Scientist: The target is a DUF3553 domain-containing protein from Bacteroidota: MVEHTPSSDFVASDTSGLKEGDKVEHQKFGFGVVIKMEGAAHNPIATVKFDQNGEKKIMLNYAKLRIL

The starting nanobody, numbered sequentially along its chain, is: QVQLQESGGGLVQAGGSLRLSCAASGNLRGLVRMGWYRQAPGKERELVAGIFSNGVKYYADSVKGRFTISRDNAKNTVYLQMNSLKPEDTAVYYCAVDILIDPRTGLLEQYWGQGTQVTVSS

This is the structural model for those sequences.
């Protein structure tokens, strides 16, 4: 795993509109692209292909993501 | 580690019913979702139904109204009641669980069963 230093202007985004193809920054895993969205409105799950950390499933309720 | 044991698949005529079961065992700390996926030959694996630890249920549009997911929390077992089966429901059905392994990042780890064949004849 490659440890990411968050961007100096990192502020987690509202992810309610997150969709496949969106580019994101995760606080720990760095930059990536959303390749799949699953789950329910209160329990959204994103599969993200991170540039340096591979494909991961992220439960968005617990994640800090910045939408680029 | 998590182990999943599926059962209940088989051959059934169109219009019939089957009930799938999946018992989860091992280290289930952090379990947030149990569910069912399916994969027909030459197709991508697709979500069929899921149930979150807070009780919220989700269904693919193609099965809504015909399939019902339920869960016995004491046994860590999820069920899929499949009614009004159609030949297009023919697939290998996989149980899956999602474990929240790091609540600070939202990172999930997904575990899969070996699959159970459901064949619906016309």
């Amino acid at each position: 795993m490659v440890e990411h230093t968050p961007s100096s202007d990192f502020v987690a985004s509202d992810t309610s509109g997150l969709k496949e193809g969106d580019k994101v920054e995760h606080q720990k895993f760095g930059f990536g692209v959303v390749i799949k969205m699953e789950g329910a409105a209160h329990n959204p799950i994103a599969t993200v292909k991170f540039d340096q950390n591979g494909e991961k499933k992220i439960m968005l309720n617990y994640a800090k993501l910045r939408i680029l | 580690q998590v182990q999943l044991q599926e059962s209940g698949g088989g051959l059934v005529q169109a219009g019939g019913s089957l009930r799938l079961s999946c018992a989860a065992s091992g280290n289930l700390r952090g379990l947030v979702r149990m569910g069912w996926y399916r994969q027909a030959p030459g197709k991508e694996r697709e979500l069929v139904a899921g149930i979150f630890s807070n009780g919220v249920k989700y269904y693919a549009d193609s099965v809504k109204g015909r399939f019902t997911i339920s869960r016995d929390n004491a046994k860590n077992t999820v069920y899929l009641q499949m009614n009004s089966l159609k030949p297009e429901d023919t697939a290998v059905y996989y149980c899956a669980v999602d474990i929240l392994i790091d609540p600070r990042t939202g990172l999930l780890e997904q575990y899969w069963g070996q699959g159970t064949q459901v064949t619906v004849s016309s």

Colleague: All structures and binding effects here are model predictions, not experimental findings.

Scientist: Should I expect I101V and E109I to leave binding to the target intact, or change it?

Colleague: Leave it intact, by the prediction. Neither CDR3 position touches the target steadily before or after, which may explain why even losing a charge matters little. The starting design remains the baseline.

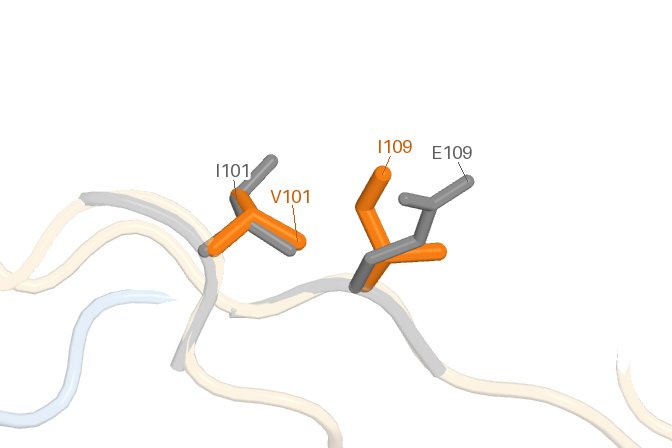
I101V and E109I, with no target residue near enough to draw; close-ups show old side chains in gray, new ones in orange and target residues in blue. The close-ups each come from a single predicted structure, whose polar contacts are dashed; the text goes by what most predictions agree on, which may be fewer bonds.

Scientist: What are P103T and L108F likely to do to binding?

Colleague: Likely diminish it greatly, with no reliable pose predicted. Binder Pro103 rests against target Tyr62, while Leu108 lies against target Ile45, Lys57 and Met59 and makes a backbone hydrogen bond with Lys57. Threonine may loosen the loop, or phenylalanine may be too bulky.

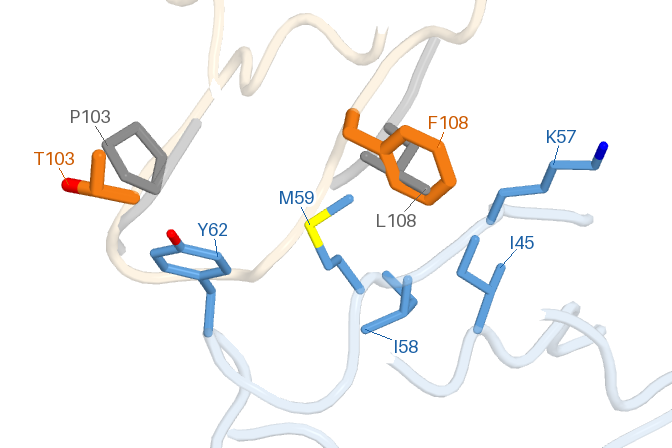
P103T and L108F near target Ile45, Lys57, Met59 and Tyr62.

Scientist: Is T105Q with L107S a neutral change as far as binding goes?

Colleague: No, it's predicted to be detrimental. Binder Gln105 keeps threonine's backbone hydrogen bond to target His26 but loses its contact with target Phe29. Ser107 still meets Phe29 but lacks leucine's reach to target Lys56. Thinner nonpolar packing may be the cost, despite a new contact between binder Val56 and target His42.

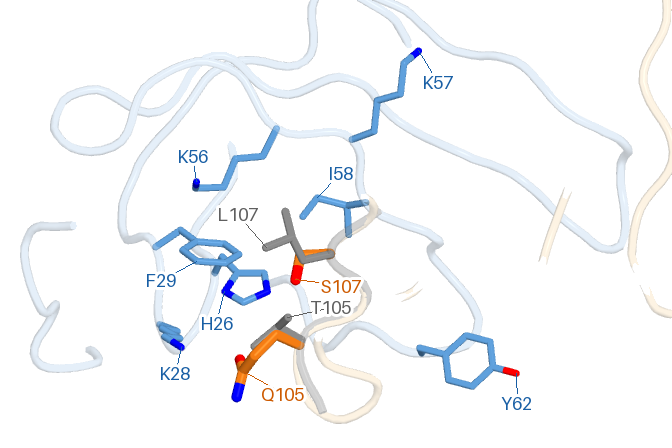
T105Q and L107S near target His26, Lys28, Phe29 and Lys56.

Scientist: Would R33K and G106S make the binder better?

Colleague: Probably not; it looks far worse, and the model can't place it confidently. In CDR1, Arg33 forms a salt bridge with target Glu38 and leans on target Ile45. Lysine keeps the charge but has less reach. Binder Gly106 hydrogen-bonds backbone to backbone with target Met59, where a side chain might crowd the fit.

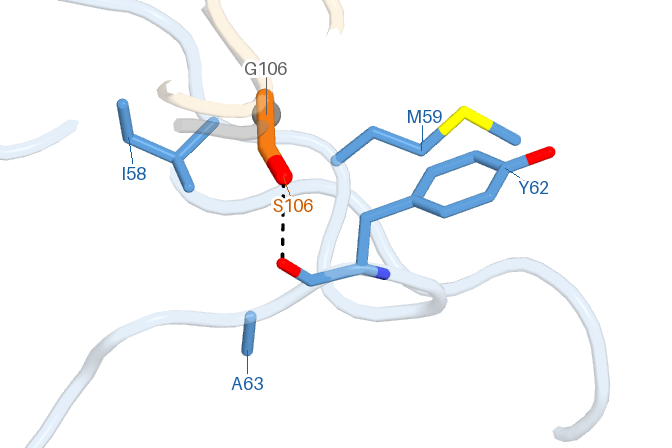
G106S near target Ile58, Met59, Tyr62 and Ala63.

Scientist: Should I expect Y58K, D98R, D102Y and P103Y to preserve binding, or change it?

Colleague: Change it, much for the worse, with no dependable pose predicted. The binder gives up Asp102, which pairs with target Lys28, and Pro103, which meets target Tyr62. Tyr58 and Asp98 only graze the target, but arginine at 98 could repel target Lys57. No single cause is isolated.

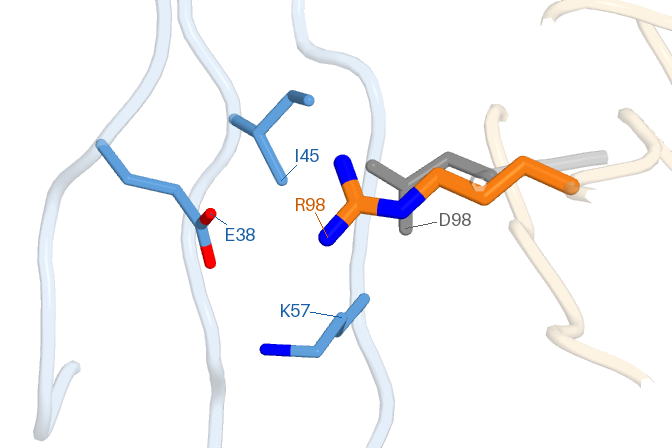
D98R near target Glu38, Ile45 and Lys57.

Scientist: What are F52A, N54S, G106W and L108E likely to do?

Colleague: Likely diminish binding sharply; the modelled pose becomes uncertain. In CDR2, Phe52 covers target Gly39, Asn43, Ile45 and Met59, a surface alanine can't span, whereas Asn54 just brushes target Asn43. Glutamate at 108 would put charge on a nonpolar patch, and tryptophan at 106 adds great bulk.

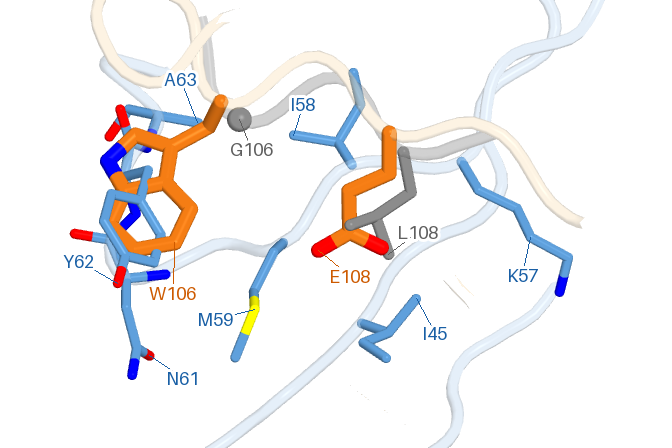
G106W and L108E, laid onto the baseline's pose, near target Ile45, Lys57, Met59 and Tyr62.

Scientist: Is V56Q with G106D neutral for binding?

Colleague: No, it's predicted to be highly detrimental, leaving no trustworthy pose. Binder Val56 only skims target Ala40 and Asn43, so I suspect the aspartate more: it brings bulk and charge beside the backbone bond to target Met59.

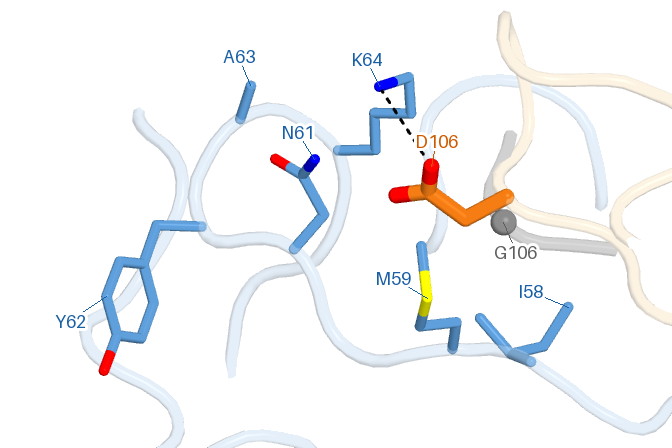
G106D near target Met59, Asn61, Tyr62 and Lys64.

Scientist: Would N54V, Y58R, G106S and L107I make the binder better?

Colleague: Probably not; it looks far worse and has no settled pose. The CDR2 positions have only marginal contacts to lose. In CDR3, Gly106 again gains a side chain, and isoleucine's branching near the backbone may not suit Leu107's place against target Phe29 and Lys56.

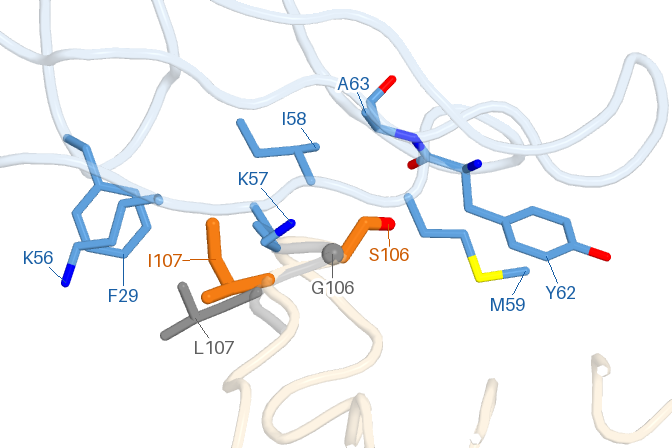
G106S and L107I near target Phe29, Lys56 and Met59.

Scientist: Should I expect F52L and L108D to leave binding intact, or change it?

Colleague: Change it, greatly for the worse; no convincing pose is predicted. Binder Phe52 and Leu108 both cover target Ile45 and Met59. Shrinking one and charging the other plausibly undoes that shared hydrophobic contact.

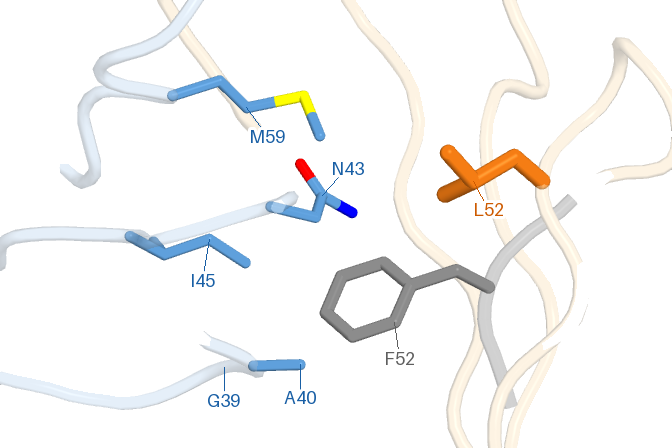
F52L near target Gly39, Asn43, Ile45 and Met59.

Scientist: What are S53T, N54D, V56S and Y58N likely to do to binding?

Colleague: Likely enhance it. Glancing CDR2 contacts become specific: Asp54 hydrogen-bonds to target His42 and Asn43, Ser56 bonds to Asn43, and Asn58 settles against target Gly39. Thr53 stays out of steady contact, while framework Tyr37 gains a hydrogen bond to target Lys57. Short polar side chains seem to suit this target loop, though the credit belongs to the group. All four substitutions enter the baseline.

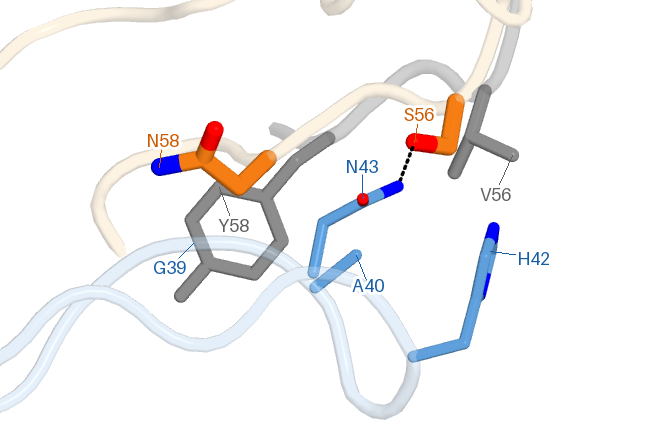
V56S and Y58N near target Gly39, Ala40, His42 and Asn43.

Scientist: Is D54R with R104K a neutral change?

Colleague: No, it's predicted to be detrimental. Binder Arg54 loses aspartate's hydrogen bonds to target His42 and Asn43 and finds no steady partner. Lys104 grazes target Tyr62 and no longer shows arginine's like-charge approach to target Lys28, but any relief seems outweighed by the lost bonds.

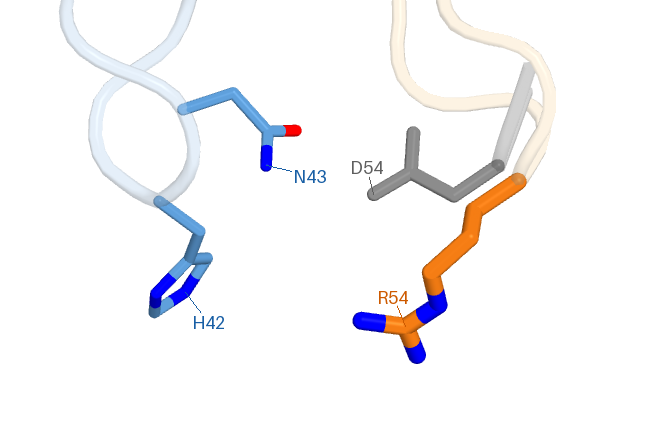
D54R near target His42 and Asn43.

Scientist: Would D54G and G106V make the binder better?

Colleague: Probably not; it looks much worse, with no reliable placement. Glycine at 54 has no side chain to bond with target His42 and Asn43, and valine at 106 may hinder the backbone's approach to target Met59.

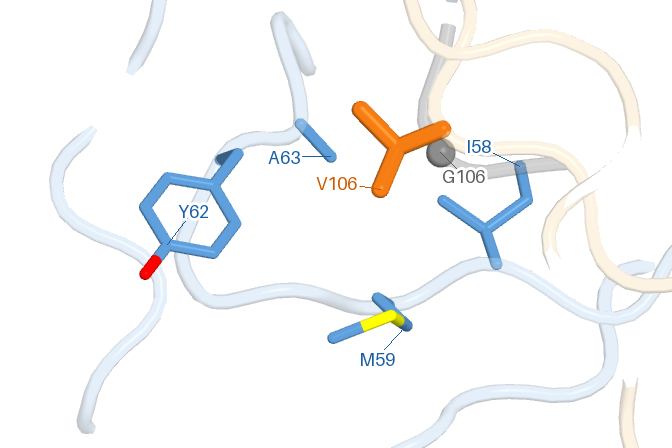
G106V near target Ile58, Met59, Tyr62 and Ala63.

Scientist: Should I expect G106V and L107V to preserve binding, or change it?

Colleague: Change it, far for the worse, again without a dependable predicted pose. Binder Asp54 is retained, so losing it isn't necessary for such a drop. Adjacent valines could strain CDR3 where it meets target Met59, and Val107 has less reach toward target Phe29 and Lys56.

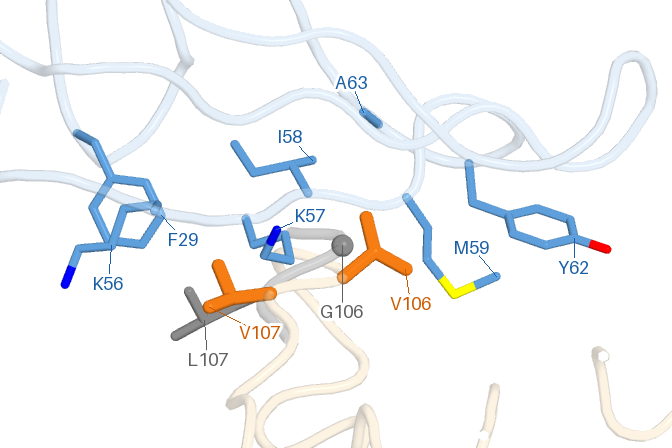
G106V and L107V near target Phe29, Lys56 and Met59.

Scientist: What are V32A and N58D likely to do to binding?

Colleague: Likely enhance it. In CDR1, Ala32 touches target Met59 as valine does. Binder Asp58 stays against target Gly39 and adds a hydrogen bond to its backbone, for which a carboxylate is a good acceptor. Binder Tyr37 also gains packing against target Glu38. The new bond may explain the gain, though the substitutions aren't separated. Both join the baseline.

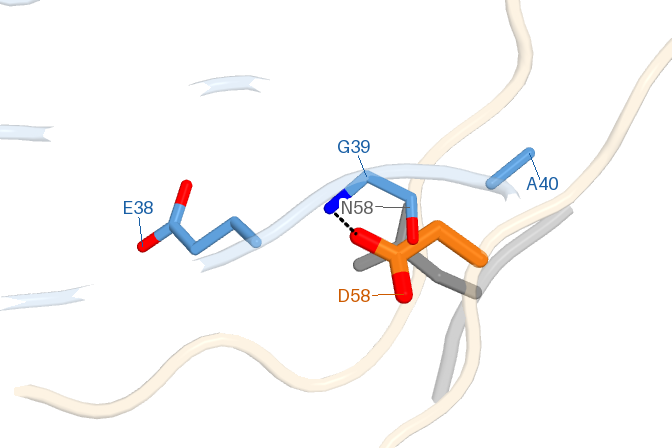
N58D near target Glu38, Gly39 and Ala40.

Scientist: Is L100I with L107Y neutral as far as binding goes?

Colleague: No, it's predicted to be detrimental. Binder Ile100 still meets target Tyr62, and Tyr107 still meets target Phe29 and Lys56. The losses are elsewhere: binder Ala32 leaves target Met59, and Tyr37 loses its packing with target Glu38 and its bond to target Lys57. The new shapes may shift how the nanobody sits.

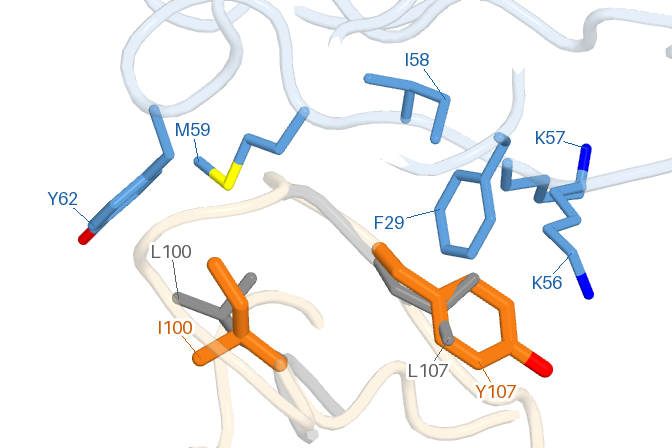
L100I and L107Y near target Phe29, Lys56, Met59 and Tyr62.

Scientist: Would F52L and G106F make the binder better?

Colleague: Probably not; it looks far worse. Binder Leu52 keeps only target Asn43 from phenylalanine's broad footprint. Phe106 retains the backbone bond and lies against target Met59 and Tyr62, but binder Leu100 and Pro103 lose Tyr62, and Ala32 loses Met59. A new salt bridge from binder Asp98 to target Lys57 apparently can't compensate.

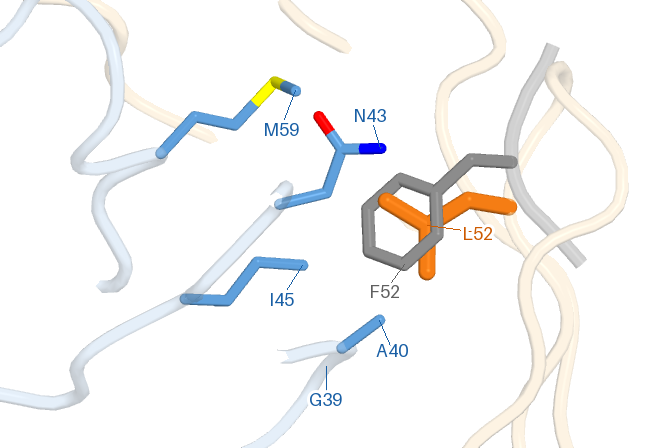
F52L near target Gly39, Ala40, Asn43, Ile45 and Met59.

Scientist: Should I expect G106K and Q110S to leave binding intact, or change it?

Colleague: Change it, for the worse, the model suggests. Binder Lys106 keeps the backbone bond, contacts target Met59 and Ala63, and bonds to target Asn61's backbone. Ser110 turns a faint contact with target Lys57 into a hydrogen bond, and binder Asp98 pairs with that lysine. Yet binder Leu100 and Pro103 again leave target Tyr62, and Asp102 loses its salt bridge to target Lys28. A side chain at 106 may win contacts while displacing the rest of CDR3.

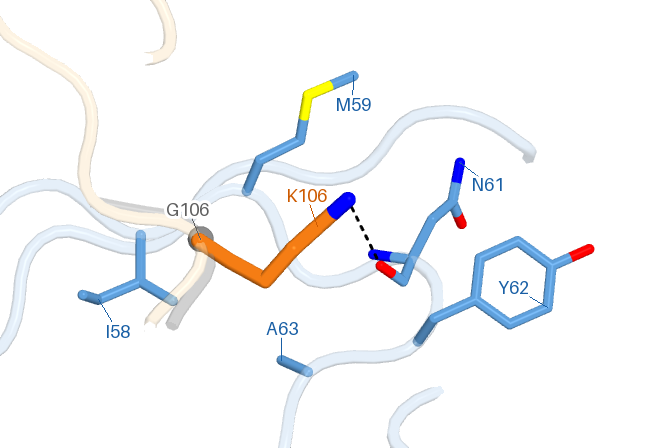
G106K near target Met59, Asn61, Tyr62 and Ala63.

Scientist: What are F52L, D98G, G106L and Q110M likely to do?

Colleague: Likely diminish binding severely, with no credible pose predicted. Binder Asp98 and Gln110 hardly reach target Lys57, so losing Phe52's ring and filling the space at Gly106 are the stronger suspects.

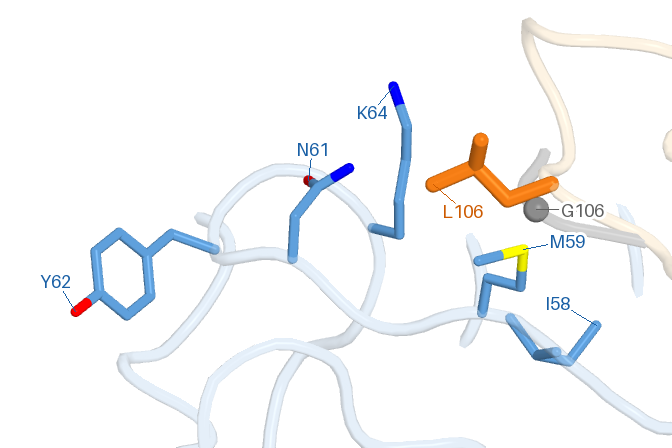
G106L near target Ile58, Met59, Asn61 and Tyr62.

Scientist: Which design comes out best overall?

Colleague: The one carrying V32A, S53T, N54D, V56S and Y58D, the last by way of asparagine. It has a confident modelled interface and is predicted to bind far better than the start.

Its sequence is: QVQLQESGGGLVQAGGSLRLSCAASGNLRGLARMGWYRQAPGKERELVAGIFTDGSKDYADSVKGRFTISRDNAKNTVYLQMNSLKPEDTAVYYCAVDILIDPRTGLLEQYWGQGTQVTVSS

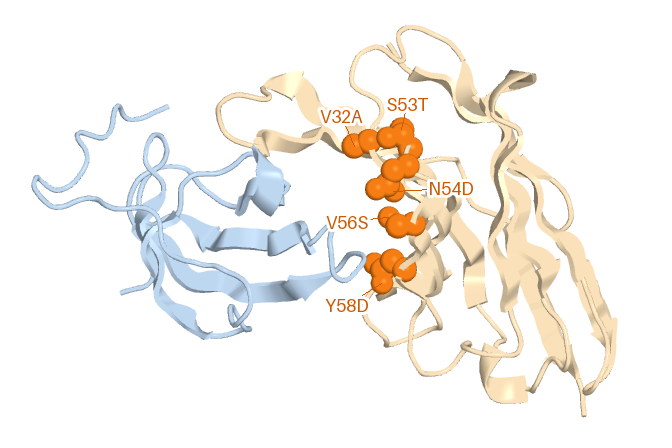
The final complex, with the target pale blue, the binder pale orange and side chains that differ from the start as orange spheres.

Scientist: So what does this target want from a binder?

Colleague: The predictions favor a hydrophobic center, with binder Phe52 and Leu108 covering target Ile45 and Met59, and a small residue at 32 suffices alongside them. They favor short polar CDR2 side chains, Asp54, Ser56 and Asp58, bonding to the target loop from Gly39 to Asn43. Binder Arg33 and Tyr37 engage target Glu38.

In CDR3, they favor keeping Leu100 and Pro103 against target Tyr62, Asp102 paired with target Lys28, and Thr105 and Leu107 against target Phe29. The backbones of binder Gly106 and Leu108 bond to the target's strand at Met59 and Lys57.

They argue against a side chain at 106, a smaller residue at 52, charge or extra bulk at 108, reshaping Leu107 and giving up Asp54. Every variant with such a change fares worse, though each carries other substitutions too, so the individual causes remain inferences.